Engineer: The target is a phage protein, with this sequence: MRFLEKDVLRALTTPFIVEKLGGEFIYNMIRGDDNGKTWITYSELDNGAGRYAEGAESTSIILFQVDIWSFSPVKGDLKEAVDISMKNIGFKRITTANLYEPDTKIYHYGMRFRTELKV

The starting minibinder is: QFDYSVEGKSEEEIEEIFKEIVEKLRTLPPDSKEAKKLVKFILNNAGLEKSAKYMGKIQRVLRNQ

Analyst: Every structure and outcome here is a computed prediction, not a laboratory measurement.

Engineer: How would you describe the impact of changing the binder's Leu43 to Lys and Lys53 to Ile?

Analyst: Negative, the prediction says. In the starting design, Leu43 on helix 2 rests against target Leu45, while Lys53 on helix 3 only grazes target Glu101. The mutant cannot be placed reliably on the target, and neither change can be blamed alone.

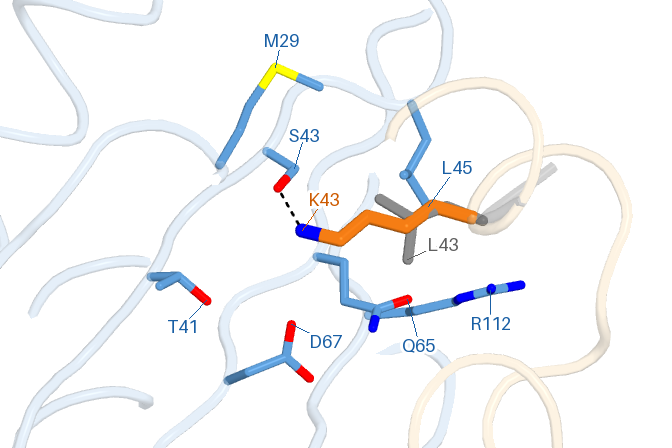
Binder Leu43 to Lys, with the old side chain gray, the new one orange, and target residues including Leu45 and Arg112 blue. Throughout, dashed lines are the polar contacts of just the one model drawn; the description keeps to bonds found in a majority of the models.

Engineer: Does the Asp31 to Asn mutant outperform the incumbent, our best design so far?

Analyst: No, predicted performance is on par. Neither side chain at this loop position keeps contact with the target, so Asp31 stays.

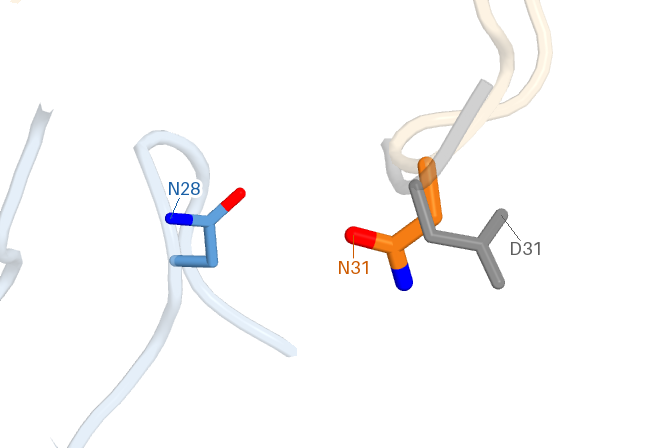
Binder Asp31 to Asn, with target Asn28.

Engineer: Is binding worse or better with Gly47 to Pro?

Analyst: Better, as modelled, making this the incumbent. Either residue only brushes target Arg112. Elsewhere, binder Lys40 gains contact with target Met29, and binder Arg63 leaves target Arg31. Those contacts explain little, but proline may stiffen the loop leading into helix 3.

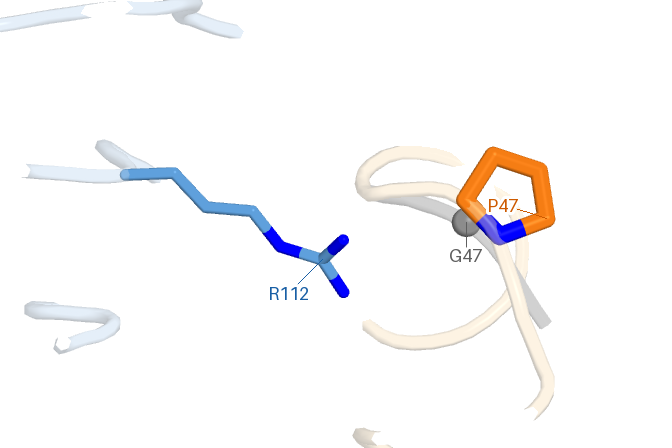
Binder Gly47 to Pro, with target Arg112.

Engineer: Would Ala46 to Phe with Gln59 to Glu count as affinity-maturing?

Analyst: No, the pair erodes predicted affinity. Loop position 46 keeps its backbone hydrogen bond to target Arg112. On helix 3, Gln59 lies against target Trp69 and hydrogen-bonds to Trp39 and the Met29 and Arg31 backbones. Glutamate instead forms a salt bridge with Arg31. That may be a poor trade, though its effect isn't isolated.

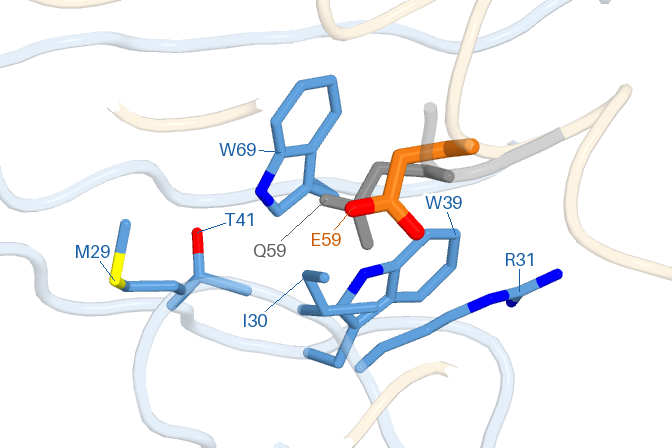
Binder Gln59 to Glu, with target Met29, Arg31, Trp39 and Trp69.

Engineer: What is the expected affinity change for Leu48 to Glu with Leu62 to Tyr?

Analyst: A decrease. Leu48, early in helix 3, nestles among the target's strand residues Gln65, Thr95, Thr96, Ala97, Gly110 and Arg112. Glutamate only skims the surface, perhaps because burying a charge is costly, and binder Ala46 and Ser51 lose their hydrogen bonds to the target. Tyr62 gains contact with target Ile30, but its own effect is unknown.

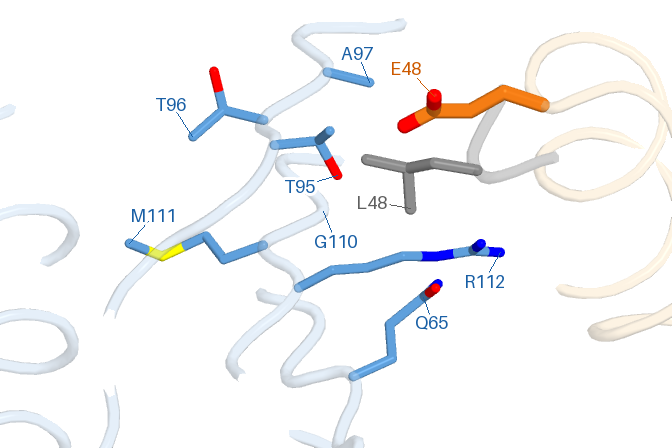
Binder Leu48 to Glu, with target Gln65, Thr95, Ala97 and Arg112.

Engineer: What impact does Ala52 to Met have on binding?

Analyst: A positive one in the prediction, so it joins Pro47 in the incumbent. Alanine hardly reaches the target from helix 3, whereas methionine lies against target Ala97, Leu99, His108, Tyr109 and Gly110. Its long, flexible, nonpolar side chain probably fills space that alanine leaves empty.

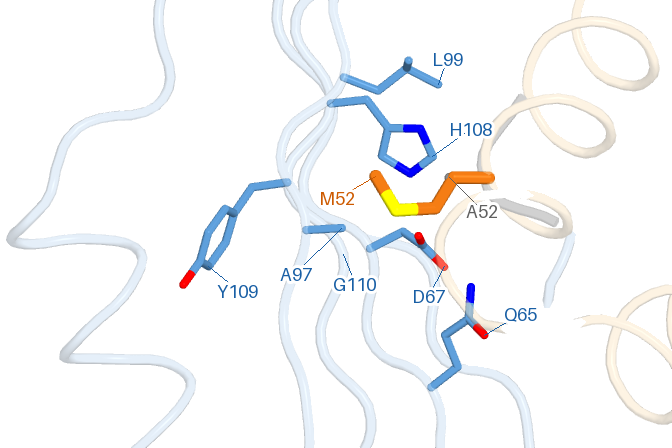
Binder Ala52 to Met, with target Ala97, Leu99, His108, Tyr109 and Gly110.

Engineer: Does Asn44 to Asp with Leu48 to Val outperform the incumbent?

Analyst: No, it is predicted to underperform badly, with no dependable binding arrangement. Asn44 on helix 2 hydrogen-bonds to target Asp46, which an aspartate might repel. Valine is shorter than leucine and less suited to a helix, so it may fit the target's strands poorly. Either change could be responsible.

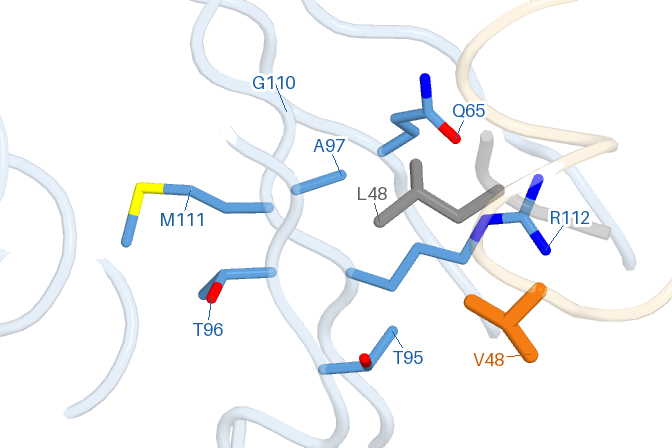
Binder Leu48 to Val, with target Gln65, Thr95, Ala97 and Gly110.

Engineer: Is binding worse or better with Leu43 to Lys alone?

Analyst: Far worse, as computed. Lysine keeps the contact with target Leu45 and the backbone hydrogen bond to Arg112, and even adds a bond to target Ser43. However, neighboring binder Asn44 loses contacts with target Asp46. I infer that the added bond cannot repay the cost of partly burying a charge.

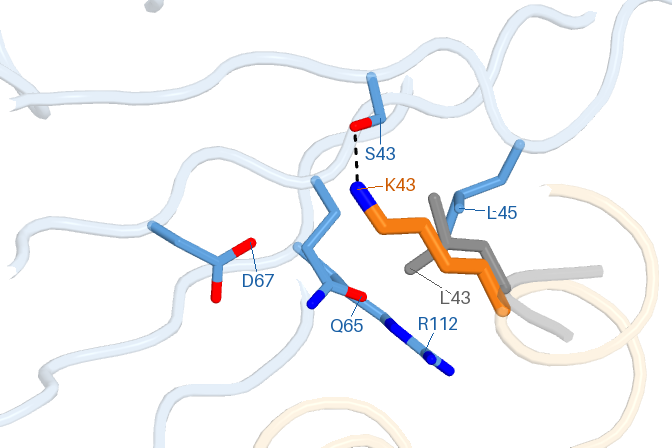
Binder Leu43 to Lys, with target Ser43, Leu45 and Arg112.

Engineer: Would Lys53 to Arg be an affinity-maturing change?

Analyst: No, modelled affinity stays flat. In the incumbent, Lys53 leans on target Leu99, while arginine only grazes Leu99 and Glu101. That contact seems to matter little, and lysine stays.

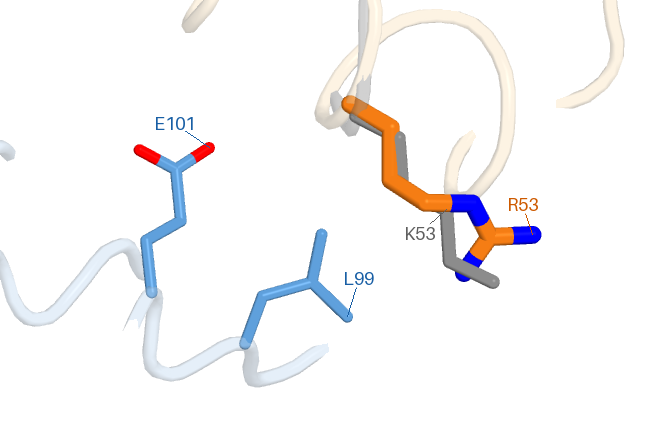
Binder Lys53 to Arg, with target Leu99 and Glu101.

Engineer: What should happen to affinity with Met52 to Pro?

Analyst: A large decrease is expected, and the binder's placement becomes uncertain. Proline lacks methionine's reach toward the target's strands, and it probably distorts helix 3 because its backbone nitrogen cannot donate a hydrogen bond.

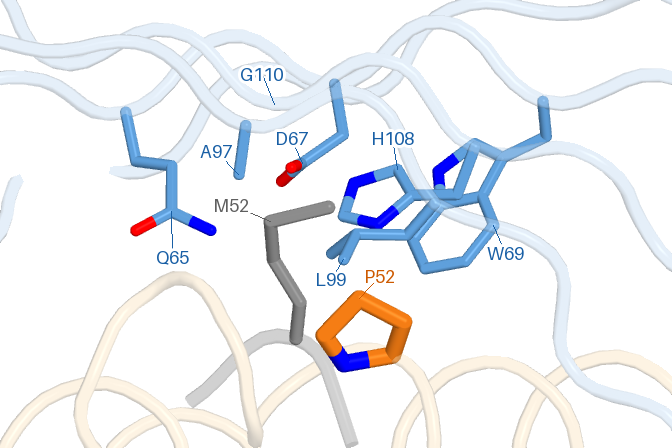
Binder Met52 to Pro, with target Ala97, Leu99 and His108.

Engineer: How would you describe the impact of Met52 to Ser?

Analyst: Strongly negative, by prediction. Of methionine's partners on the target, serine retains only His108. Like alanine, it appears too small to fill this space, and it is polar too.

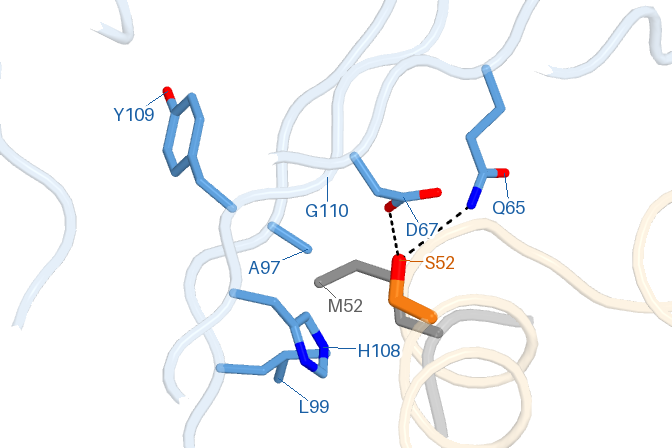
Binder Met52 to Ser, with target Ala97, Leu99, His108 and Tyr109.

Engineer: Is it fair to say Ser51 to His outperforms the incumbent?

Analyst: No, its computed binding falls far short. Ser51 on helix 3 hydrogen-bonds to target Gln65 and Arg112. The mutant has no trustworthy bound structure, but a ring may simply be too bulky where a small hydroxyl fits.

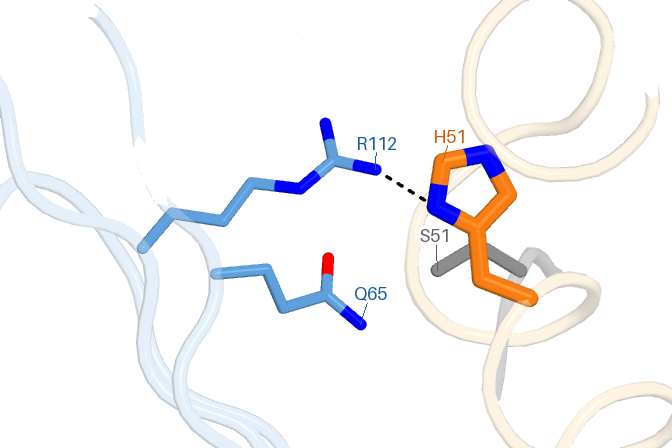
Binder Ser51 to His, with target Gln65 and Arg112.

Engineer: Is binding worse or better with Leu48 to Phe?

Analyst: Much worse, as predicted. Phenylalanine touches the same target residues as leucine, but binder Leu43 loses its backbone bond to target Arg112, and binder Asn44 loses contacts with target Asp46. The larger ring may nudge helix 2 out of position.

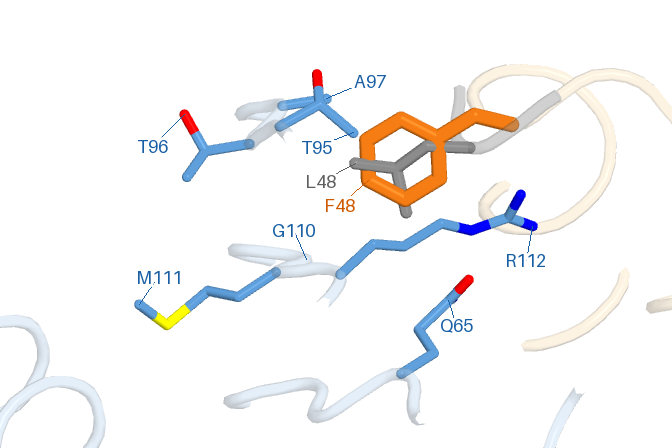
Binder Leu48 to Phe, with target Gln65, Ala97, Gly110 and Arg112.

Engineer: Would Ser51 to Ala with Met52 to Gln mature affinity?

Analyst: No, predicted affinity erodes sharply, and no reliable complex emerges. Alanine lacks the hydroxyl that bonds to target Gln65 and Arg112, while glutamine brings a polar amide to the position facing target Ala97 and Leu99. Both could hurt, but their shares can't be separated.

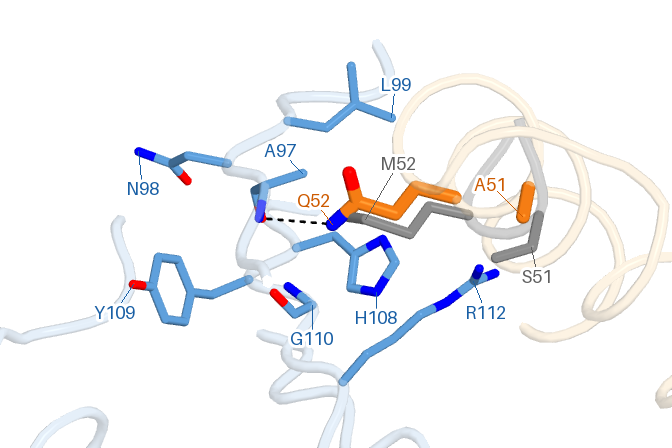
Binder Met52 to Gln and Ser51 to Ala, with target Ala97, Leu99, His108 and Arg112.

Engineer: What is the expected affinity change for Leu43 to Lys with Met55 to Pro?

Analyst: A large decrease, with the bound position left in doubt. Lys43 is already unfavorable alone. Proline replaces a methionine resting on target Trp69 and could bend helix 3, but this mutant can't show how much that adds.

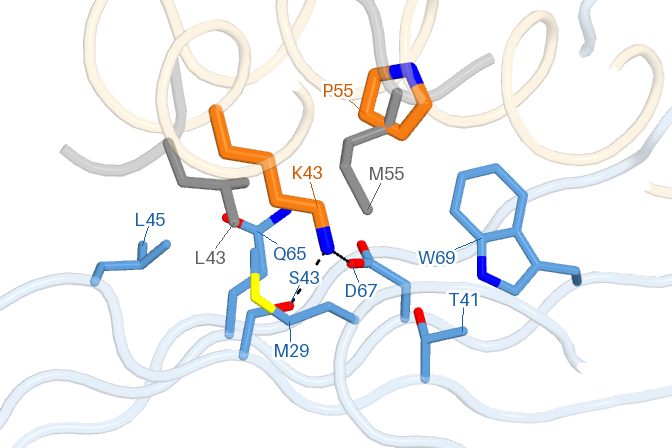
Binder Leu43 to Lys and Met55 to Pro, with target Leu45 and Trp69.

Engineer: What impact does Ser5 to Glu have?

Analyst: A negligible one, as modelled. Neither residue in this loop near the binder's N-terminus engages the target consistently, and the incumbent stands.

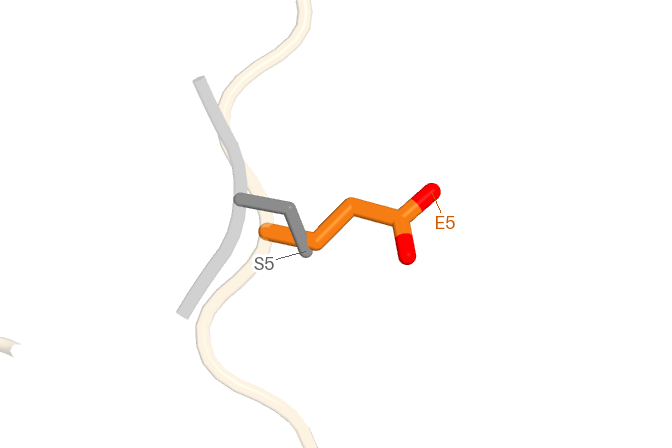
Binder Ser5 to Glu, with no target residue close enough to draw.

Engineer: Does Asn44 to Ser with Leu62 to Phe outperform the incumbent?

Analyst: Yes, it is predicted to, and both changes carry forward. Ser44 hydrogen-bonds to the backbone of target Leu45, replacing asparagine's bonds to Asp46. Phe62, late in helix 3, sits against target Ile30 as the leucine does. Binder Lys40 gains a salt bridge with target Glu44, while binder Arg63 lets go of target Arg31 and Gly32. These contacts don't reveal which change helps.

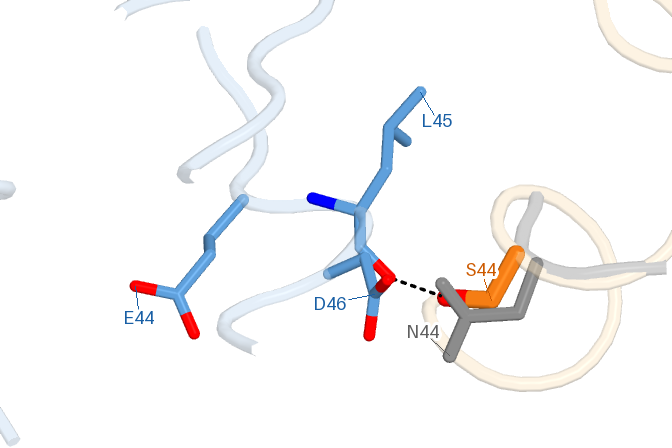
Binder Asn44 to Ser, with target Glu44, Leu45 and Asp46.

Engineer: Is binding worse or better with Ser51 to Leu?

Analyst: Far worse in the prediction. Leucine cannot make serine's hydrogen bonds to target Gln65 and Arg112 and scarcely meets either, and binder Met52 loses contact with target Tyr109. Together with the histidine mutant, this suggests the site prefers a small hydrogen-bonding group.

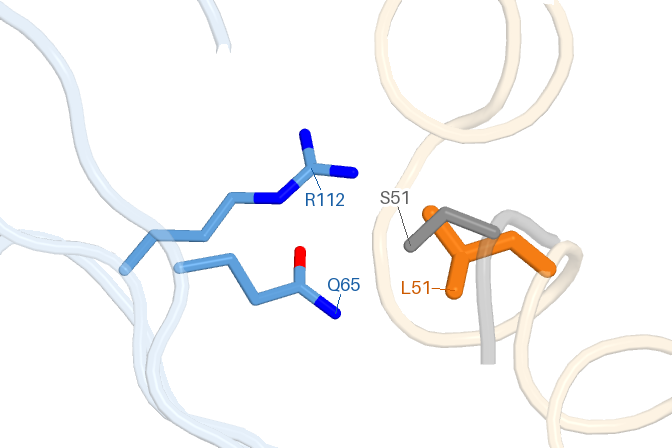
Binder Ser51 to Leu, with target Gln65 and Arg112.

Engineer: What affinity change is expected for Lys40 to Gly with Arg60 to Lys?

Analyst: None to speak of, so neither is kept. Glycine on helix 2 gives up the salt bridge to target Glu44, while Lys60 on helix 3 preserves arginine's contact with target Thr104. The bridge may be worth little, unless the changes offset each other.

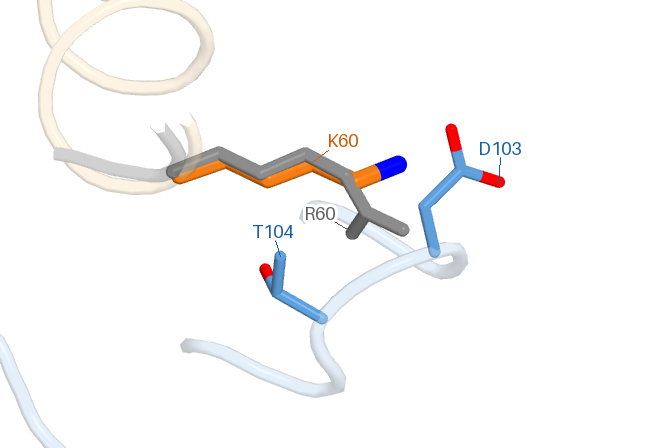
Binder Arg60 to Lys, with target Asp103 and Thr104.

Engineer: Which design comes out best overall?

Analyst: The one carrying Asn44 to Ser, Gly47 to Pro, Ala52 to Met and Leu62 to Phe. It is predicted to bind far better than the start, with a confidently modelled interface. Its sequence is: QFDYSVEGKSEEEIEEIFKEIVEKLRTLPPDSKEAKKLVKFILSNAPLEKSMKYMGKIQRVFRNQ

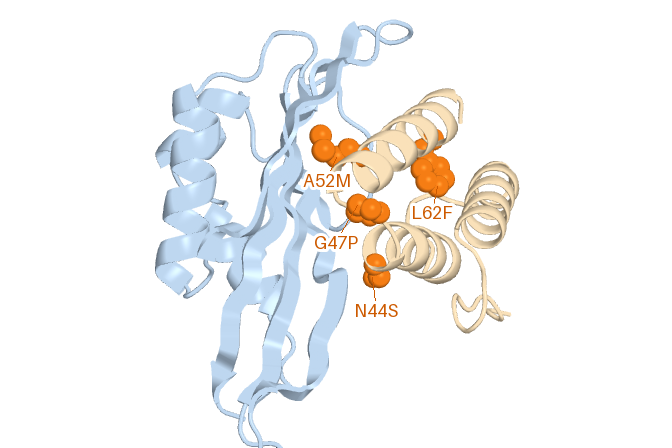
The whole final complex, with the target pale blue, the binder pale orange, and side chains that differ from the start as orange spheres.

Engineer: What does this target want from a binder?

Analyst: The predictions favor a close fit between helix 3 and the target's strands. That means a medium-sized aliphatic leucine at binder position 48, a small serine at 51 bonding to target Gln65 and Arg112, and a long, nonpolar methionine at 52 reaching target Ala97, Leu99 and His108. They also favor nonpolar Leu43 against target Leu45, proline in the loop at 47, and Ser44 with Phe62 as a pair. Binder Met55 and Gln59 cover target Trp69, though neither is changed alone.

Binder positions 5, 31 and 53 tolerate the single changes tried, as 40 and 60 do their joint one. The predictions argue against a positive charge at 43, an aromatic ring at 48, bulk at 51, and a small residue or proline at 52. A charged or shorter side chain at 48 also looks unfavorable, though that evidence comes only from paired changes.